# Fitting a nanobody to the helices and loops of BarA

This site on the signal transduction histidine-protein kinase BarA poses a mixed chemical problem. A binder must cover exposed hydrophobic side chains while accommodating nearby charges and polar backbone groups, which are costly to strip of water. All structures and outcomes described here are computed, not measured.

Target sequence: MKVLYIDDSPLQIKLMGIFLKNNPKLELVPAQSGKEGIYKAQNEPTDIILLDMEMPEMDGEAVLKALKQSHLTSDIPVIMFTSSDEPGLEEKLVNLGAAAFLKKPHGIQALNNTITMVIDRAN

Starting nanobody: QVQLVESGGGLVQAGGSLRLSCAASGFTDPILFSYWYRQAPGKEREWVAAILVEDDLTEYADSVKGRFTISRDNAKNTVYLQMNSLKPEDTAVYYCYVLSDDGYWGQGTQVTVSA

Folding the sequences together gives this model.
């Protein structure tokens, strides 16, 4: 399974690689910007998207909207990541089409449980 | 038992410096990653700095870049936050987060910066 991780942080991309290292069924595909992420989702096979909310220029909400508005990508499940405690944010993102929401910082088990849940729902 | 103990907080005048320490003990699995977070009164907890243990790759929140430095001591299993040019806006409880087999939070240390 190909997991597209959209996050402008090189550190977070490396950390996600460490999180997924022990699951040989998952292949991490990084993108360091919203634009790169959308391009890869449209032009390469992608089974699930992990999308950081807090990015410069094009934030995760804007990327989520773009992904859900395109027929090429609207069916790809998206897990949103944020460190925000803003009231109603999870509901807003789900209403925009997010499959799940994960608050940072998270542990490895929380990530794996969320990915598994999202995959199970898509089948 | 896993324990994280933050220390080094206190009261300091604007422009001053503090060094926070996060001492980790009781871990049986390797520590992979550490954050410093902070929470000001009436505000959400916010990320401050991060360090990846594998290659000491660091990242900082824009509000602290150039003023704060995260580091670690491999021998002591300790993560540090050197805070320079402190501002009243830096007043918060500072929390250490450590990722190993799971994620662990420290109890926090108070930093107060007076004008």
């Amino acid at each position: 399974m190909k997991v597209l991780y959209i996050d402008d942080s090189p550190l977070q991309i490396k950390l996600m690689g460490i999180f997924l290292k022990n699951n040989p069924k998952l292949e991490l595909v990084p993108a360091q910007s919203g634009k790169e992420g959308i391009y890869k989702a449209q032009n390469e096979p992608t089974d699930i998207i992990l999308l950081d909310m807090e990015m410069p220029e094009m934030d995760g909400e804007a990327v989520l909207k773009a992904l859900k508005q395109s027929h090429l990508t609207s069916d790809i499940p998206v897990i949103m990541f944020t460190s925000s405690d803003e009231p109603g944010l999870e509901e807003k993102l789900v209403n925009l089409g997010a499959a799940a929401f994960l608050k940072k910082p998270h542990g490895i088990q929380a990530l794996n449980n969320t990915i598994t849940m999202v995959i199970d729902r898509a089948n | 038992q896993v324990q994280l103990v933050e220390s080094g907080g206190g009261l300091v005048q604007a422009g001053g410096s503090l060094r926070l320490s996060c001492a980790a003990s009781g871990f049986t699995d390797p520590i992979l990653f550490s954050y410093w977070y902070r929470q000001a009164p009436g505000k959400e907890r916010e990320w401050v700095a991060a360090i990846l243990v594998e290659d000491d790759l660091t990242e900082y929140a824009d509000s602290v870049k150039g003023r704060f430095t995260i580091s670690r001591d491999n021998a002591k299993n300790t993560v540090y936050l050197q805070m320079n040019s402190l501002k009243p806006e830096d007043t918060a409880v500072y929390y250490c987060y450590v990722l190993s087999d799971d994620g662990y939070w420290g109890q926090g240390t108070q930093v107060t910066v007076s004008a």

Numbering is sequential along each chain, not by an antibody scheme. Initially, CDR1 and CDR2 meet the target helix carrying L11, K14 and L15, while framework and CDR3 aromatics surround BarA's P105. Each candidate is made from, and compared with, the best design so far, called the parent.

## CDR3 and the helix-facing CDR2

L99A/D101M, in CDR3, is predicted to bind better and becomes the parent. Alanine gives up leucine's contact with BarA's F19, which the binder's F33 picks up. Where D101 has no steady partner, methionine packs against target I108 and forms backbone hydrogen bonds with I108 and Q109. Either substitution could supply the gain.

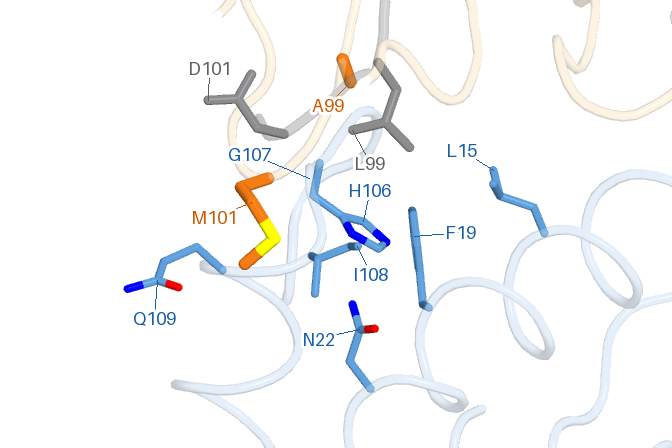
L99A/D101M, with old side chains gray, new ones orange, and target residues, including F19, I108 and Q109, blue. The close-ups each come from a single predicted structure, whose polar contacts are dashed; only those that persist from model to model count as bonds in the text.

L52W/E54Q, in CDR2, is predicted to be severely damaging. In the parent, L52 nestles among BarA's L11, K14 and L15, and E54 lies against I18. The candidate has no reliable placement, perhaps because tryptophan overfills the leucine's space.

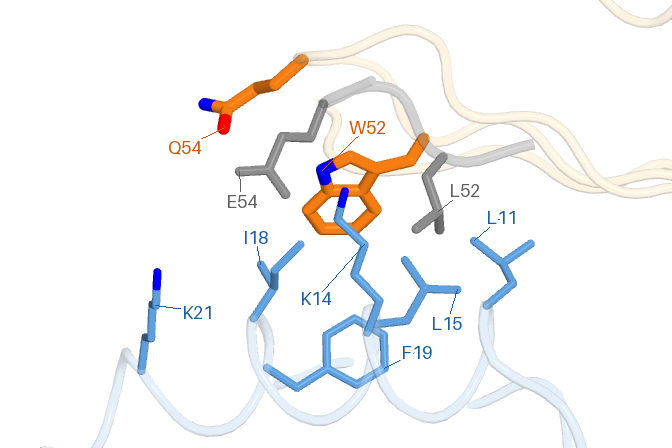
L52W/E54Q beside target L11, K14, L15 and I18.

With L57Y/Y97H, spanning CDR2 and CDR3, predicted binding is far worse. The parent's L57 covers target L11, and its Y97 rests on target P105 and H106. Both contacts could suffer, but the modelled complex is too uncertain to tell.

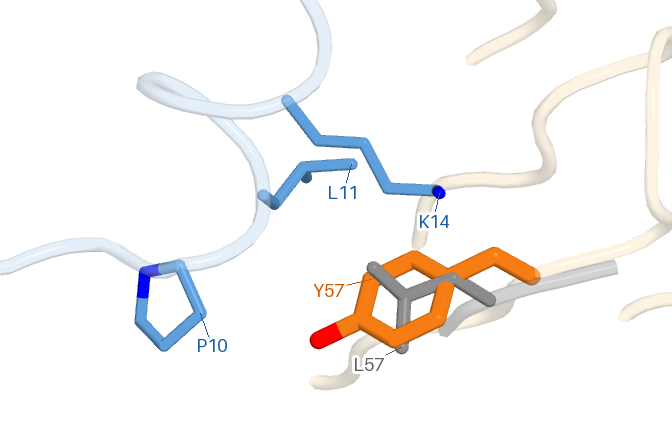
L57Y beside target P10, L11 and K14.

D55Q/G103L is predicted to destabilize the complex greatly. Neutral glutamine cannot preserve CDR2's salt bridge from D55 to target K14, and leucine adds bulk where CDR3 skims target G107. No dependable arrangement emerges to separate these possible costs.

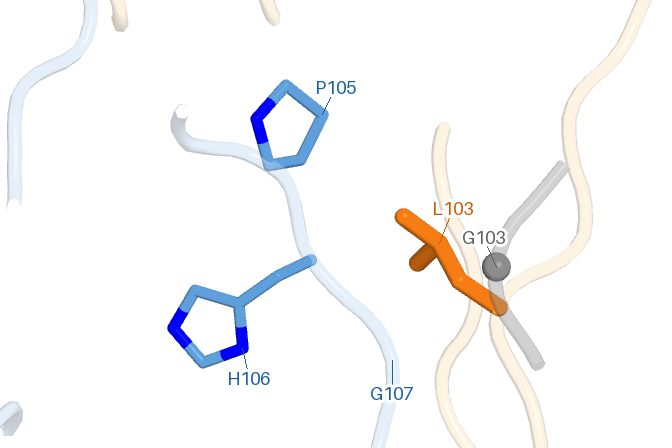
G103L near target P105, H106 and G107.

## CDR3 along the target backbone

E54N/M101R is predicted to bind far worse. Asparagine loses the contact with BarA's I18, and arginine only grazes G107, I108 and Q109, without methionine's packing or backbone bonds. The nanobody shifts, and its Y97 leaves target H106. Backbone bonds may thus depend on side chains holding the loop in place.

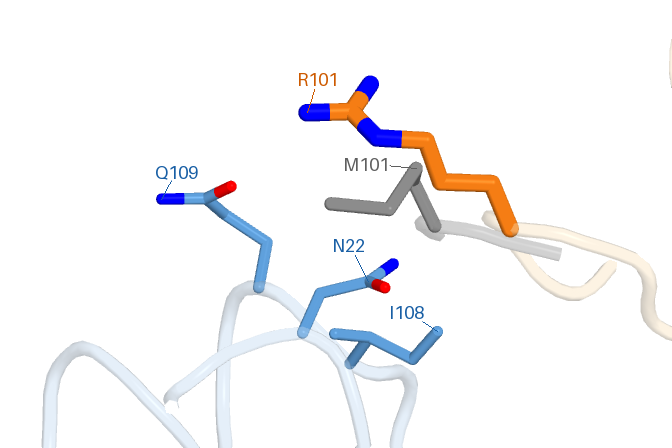
M101R near target N22, I108 and Q109.

S100G is predicted to be highly advantageous and is carried forward. Serine scarcely reaches target G107 and I108, whereas glycine makes a backbone hydrogen bond with I108. The binder's M101 also gains packing on target Q109, and E54 a salt bridge to target K21. Glycine's flexibility and small size probably let CDR3 settle closer.

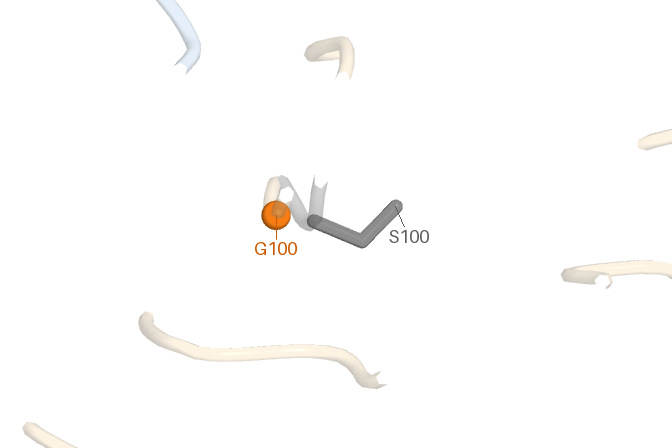
S100G, with no target residue close enough to be drawn.

For D102N, the prediction is worse binding. Aspartate brushes BarA's G107 and Q109, and asparagine only Q109. Although the binder's Y97 gains a hydrogen bond to target H106, its L32 and G100 lose their interactions with I108, and E54 loses K21. Removing a peripheral charge seems to unsettle contacts elsewhere.

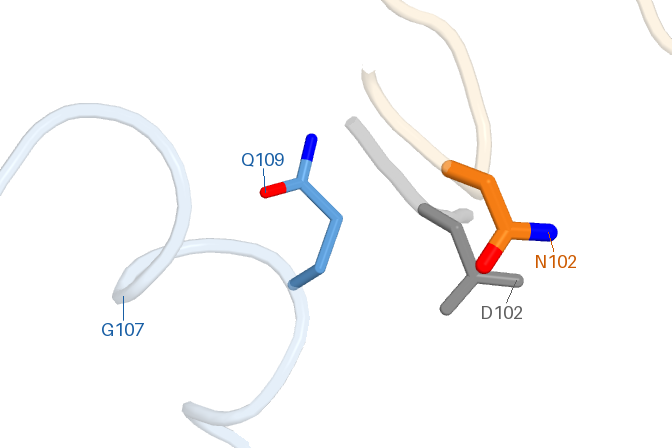
D102N beside target G107 and Q109.

## CDR1 and CDR2 on the hydrophobic helix

T58F/E59L, in CDR2, is predicted to be very damaging. The parent's T58 hardly meets target L11, but E59 packs there and hydrogen-bonds to BarA's S9 and the L11 backbone. Leucine cannot make those bonds, and phenylalanine may disturb the loop. Without a trustworthy structure, the cause stays open.

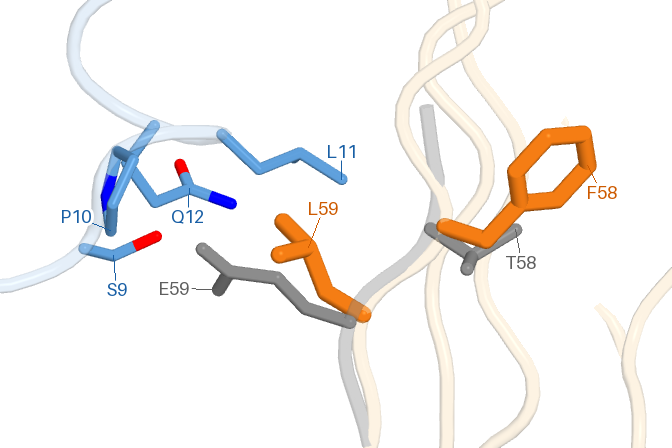
T58F/E59L laid onto the parent's pose, near target S9, P10, L11 and Q12.

L32I/F33V, in CDR1, is predicted to stabilize the complex, making this candidate the parent. Isoleucine keeps leucine's contacts with target I18, F19 and I108, while valine retains L15 but releases F19. The binder's D102 gains a hydrogen bond to target Q109, and E54 loses its bridge to K21. Compact, branched side chains may fit this surface better, though the contacts alone do not establish why.

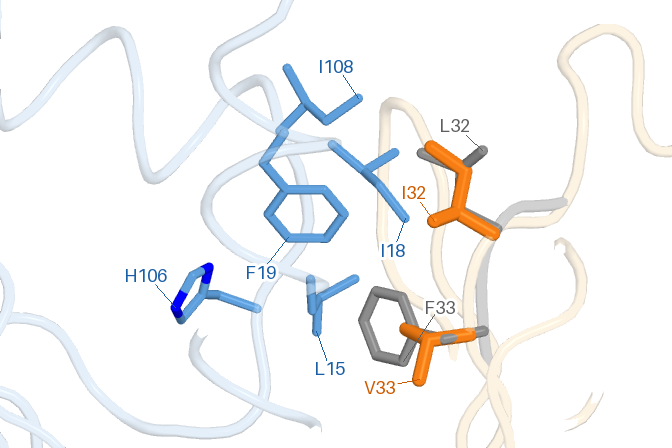
L32I/F33V against target L15, I18, F19 and I108.

## Around BarA's I108, L11 and P105

I51F/G100P is predicted to bind worse. CDR2 position 51 stays marginal to target L11. Proline keeps the backbone bond to target I108 and adds packing, but the binder's M101 loses its hold on I108, and I32 leaves target F19. New contacts with BarA's K14, E86 and G107 apparently do not compensate.

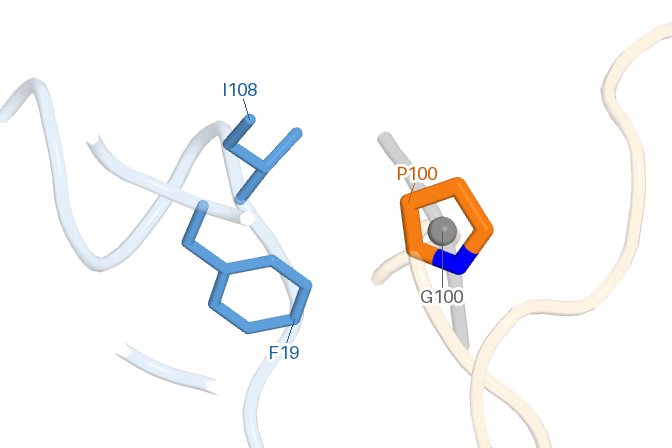
G100P near target F19 and I108.

The CDR2 pair L52Q/L57E is predicted to destabilize the complex. Glutamine lies against target L11, L15 and I18, while glutamate keeps L11 and adds a salt bridge to K14. The binder's V33 gains target F19, but A50 loses L11 and E54 loses I18. Polar groups probably cover this hydrophobic patch less well than leucines, even with added charge pairing.

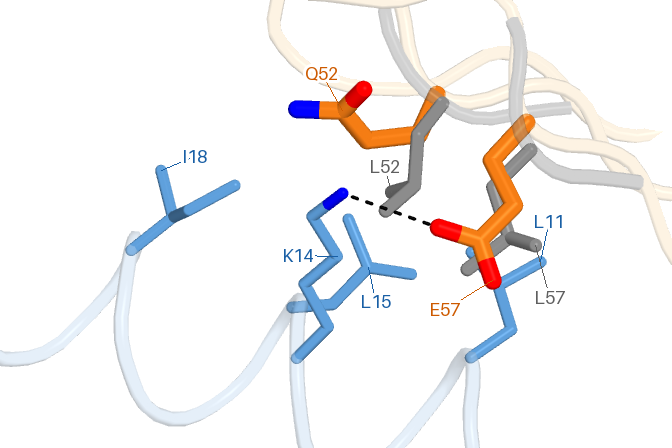
L52Q/L57E against target L11, K14, L15 and I18.

Y35W/Y97R is predicted to bind much worse. Both parent tyrosines press on BarA's P105, and Y35, in CDR1, also hydrogen-bonds to Q12. The candidate cannot be placed reliably. Aromatic rings suit proline's nonpolar face, so enlarging one and removing another plausibly spoils the fit.

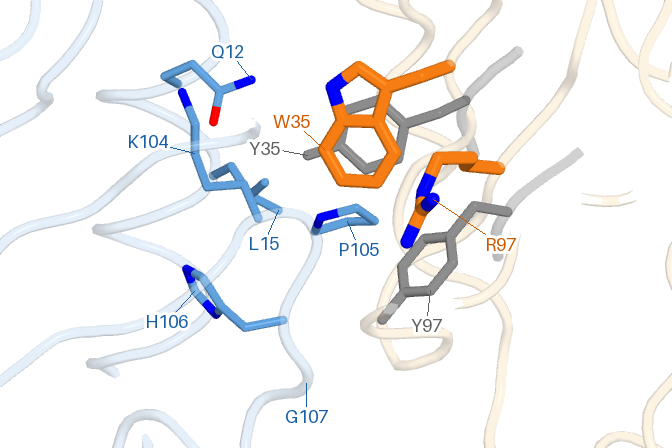
Y35W/Y97R around target Q12, P105 and H106.

On its own, G100F is predicted to be damaging. The backbone bond to target I108 survives, but the ring gains no packing, and the binder's D102 loses its bond to Q109. Keeping the I108 bond therefore seems to be only part of glycine's advantage.

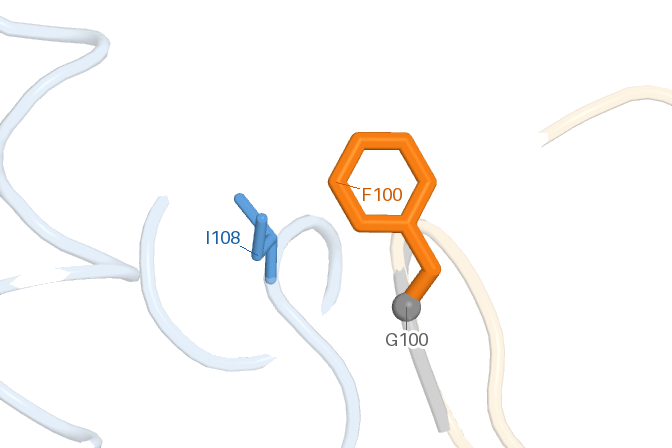
G100F beside target I108.

V33W/G100F is predicted to destabilize the complex severely, leaving its geometry uncertain. The loss exceeds that of G100F alone, suggesting that tryptophan is too large where valine meets target L15, at least in this combination.

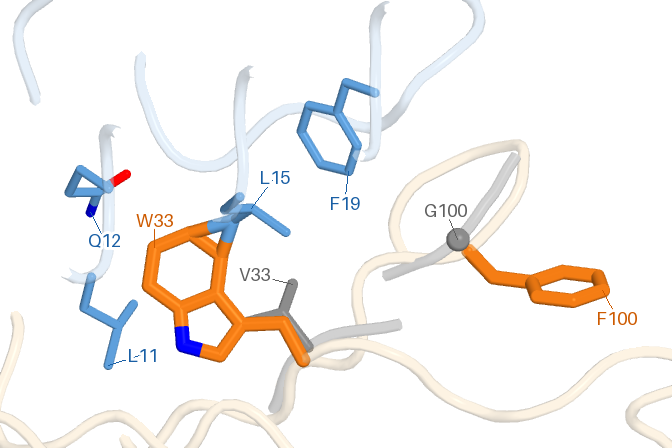
V33W/G100F with target L11, Q12, L15 and F19.

With Y97R/G103S, in CDR3, much worse binding is predicted. Both new residues hydrogen-bond to the backbone of BarA's P105. Arginine keeps packing on P105, serine takes over the contact with H106, and the binder's D102 loses its bond to Q109. The added polar bonds seem a poor exchange for tyrosine's ring, glycine's compactness, or both.

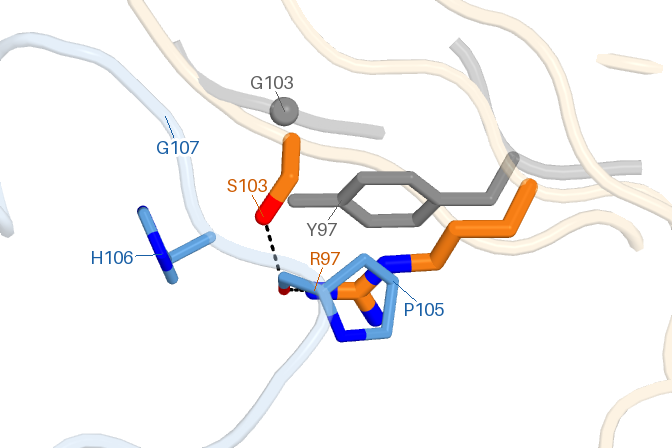
Y97R/G103S beside target P105, H106 and G107.

## The CDR2 edge near BarA's S9 and P10

E59S is predicted to be tolerated, with essentially no change, and the parent is kept. Serine still touches target L11 but lacks glutamate's hydrogen bonds to S9 and the L11 backbone. Those bonds appear dispensable, so their loss alone is unlikely to explain T58F/E59L.

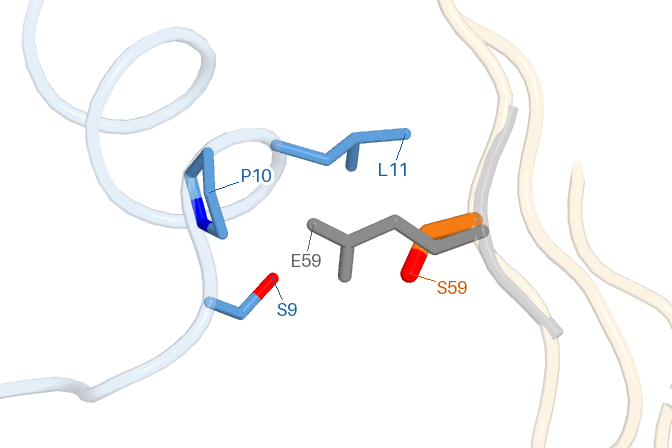
E59S beside target S9, P10 and L11.

L57F/G103N is predicted to be strongly damaging. Phenylalanine extends leucine's contact with target L11 to P10 and K14, while asparagine only skirts BarA's P105, H106 and G107. The binder's Y97 loses its packing on H106, and D102 its bond to Q109. Added bulk at either position may displace CDR3.

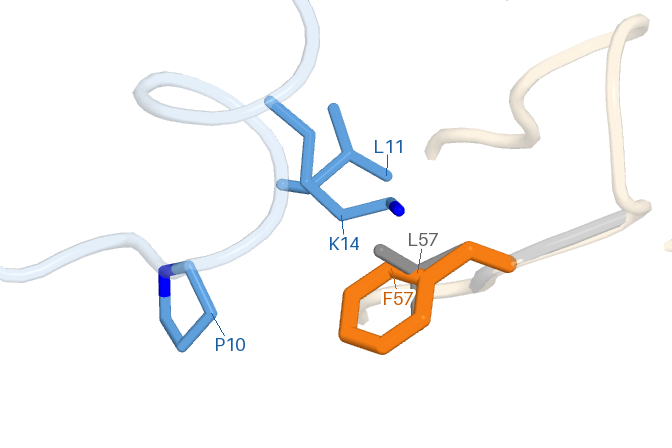
L57F against target P10, L11 and K14.

## What the BarA surface wants

The best design carries L32I/F33V/L99A/S100G/D101M. It is predicted to bind far better than the starting nanobody, and its interface is modelled with confidence.

Final sequence: QVQLVESGGGLVQAGGSLRLSCAASGFTDPIIVSYWYRQAPGKEREWVAAILVEDDLTEYADSVKGRFTISRDNAKNTVYLQMNSLKPEDTAVYYCYVAGMDGYWGQGTQVTVSA

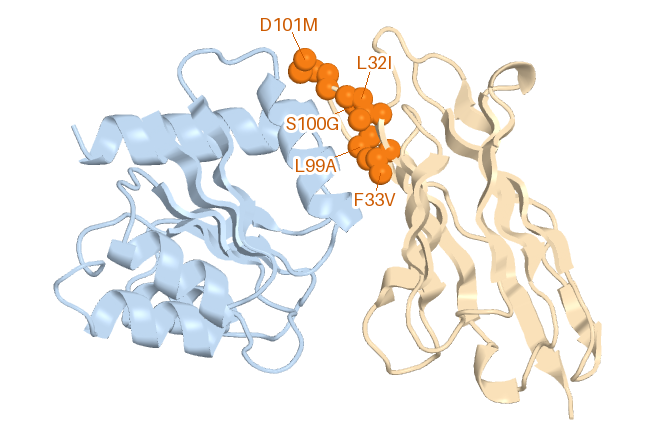
The final complex, with BarA pale blue, the nanobody pale orange, and side chains that differ from the start as orange spheres.

The predictions favor moderately sized aliphatic side chains over BarA's hydrophobic helix: binder I32 and V33 in CDR1, and L52 and L57 in CDR2. Beside them, acidic E54 and D55 pair with target K14. Around target P105, the favored design retains the aromatics Y35, Y37, Y97 and W105, although Y37 and W105 are untested.

In CDR3, the predictions favor glycine at 100 and methionine at 101, which pair with the target backbone around I108 and Q109, followed by aspartate at 102. Binder position 59 accepts either glutamate or serine.

They disfavor bulky rings at binder positions 52, 57 and 100, tryptophan at 33 or 35, polar replacements for the CDR2 leucines, and replacing Y97 or G103. Most of these warnings come from paired substitutions, so individual blame is uncertain. Across the site, a new local contact is predicted to be worth little when it loosens CDR3's hold on the target.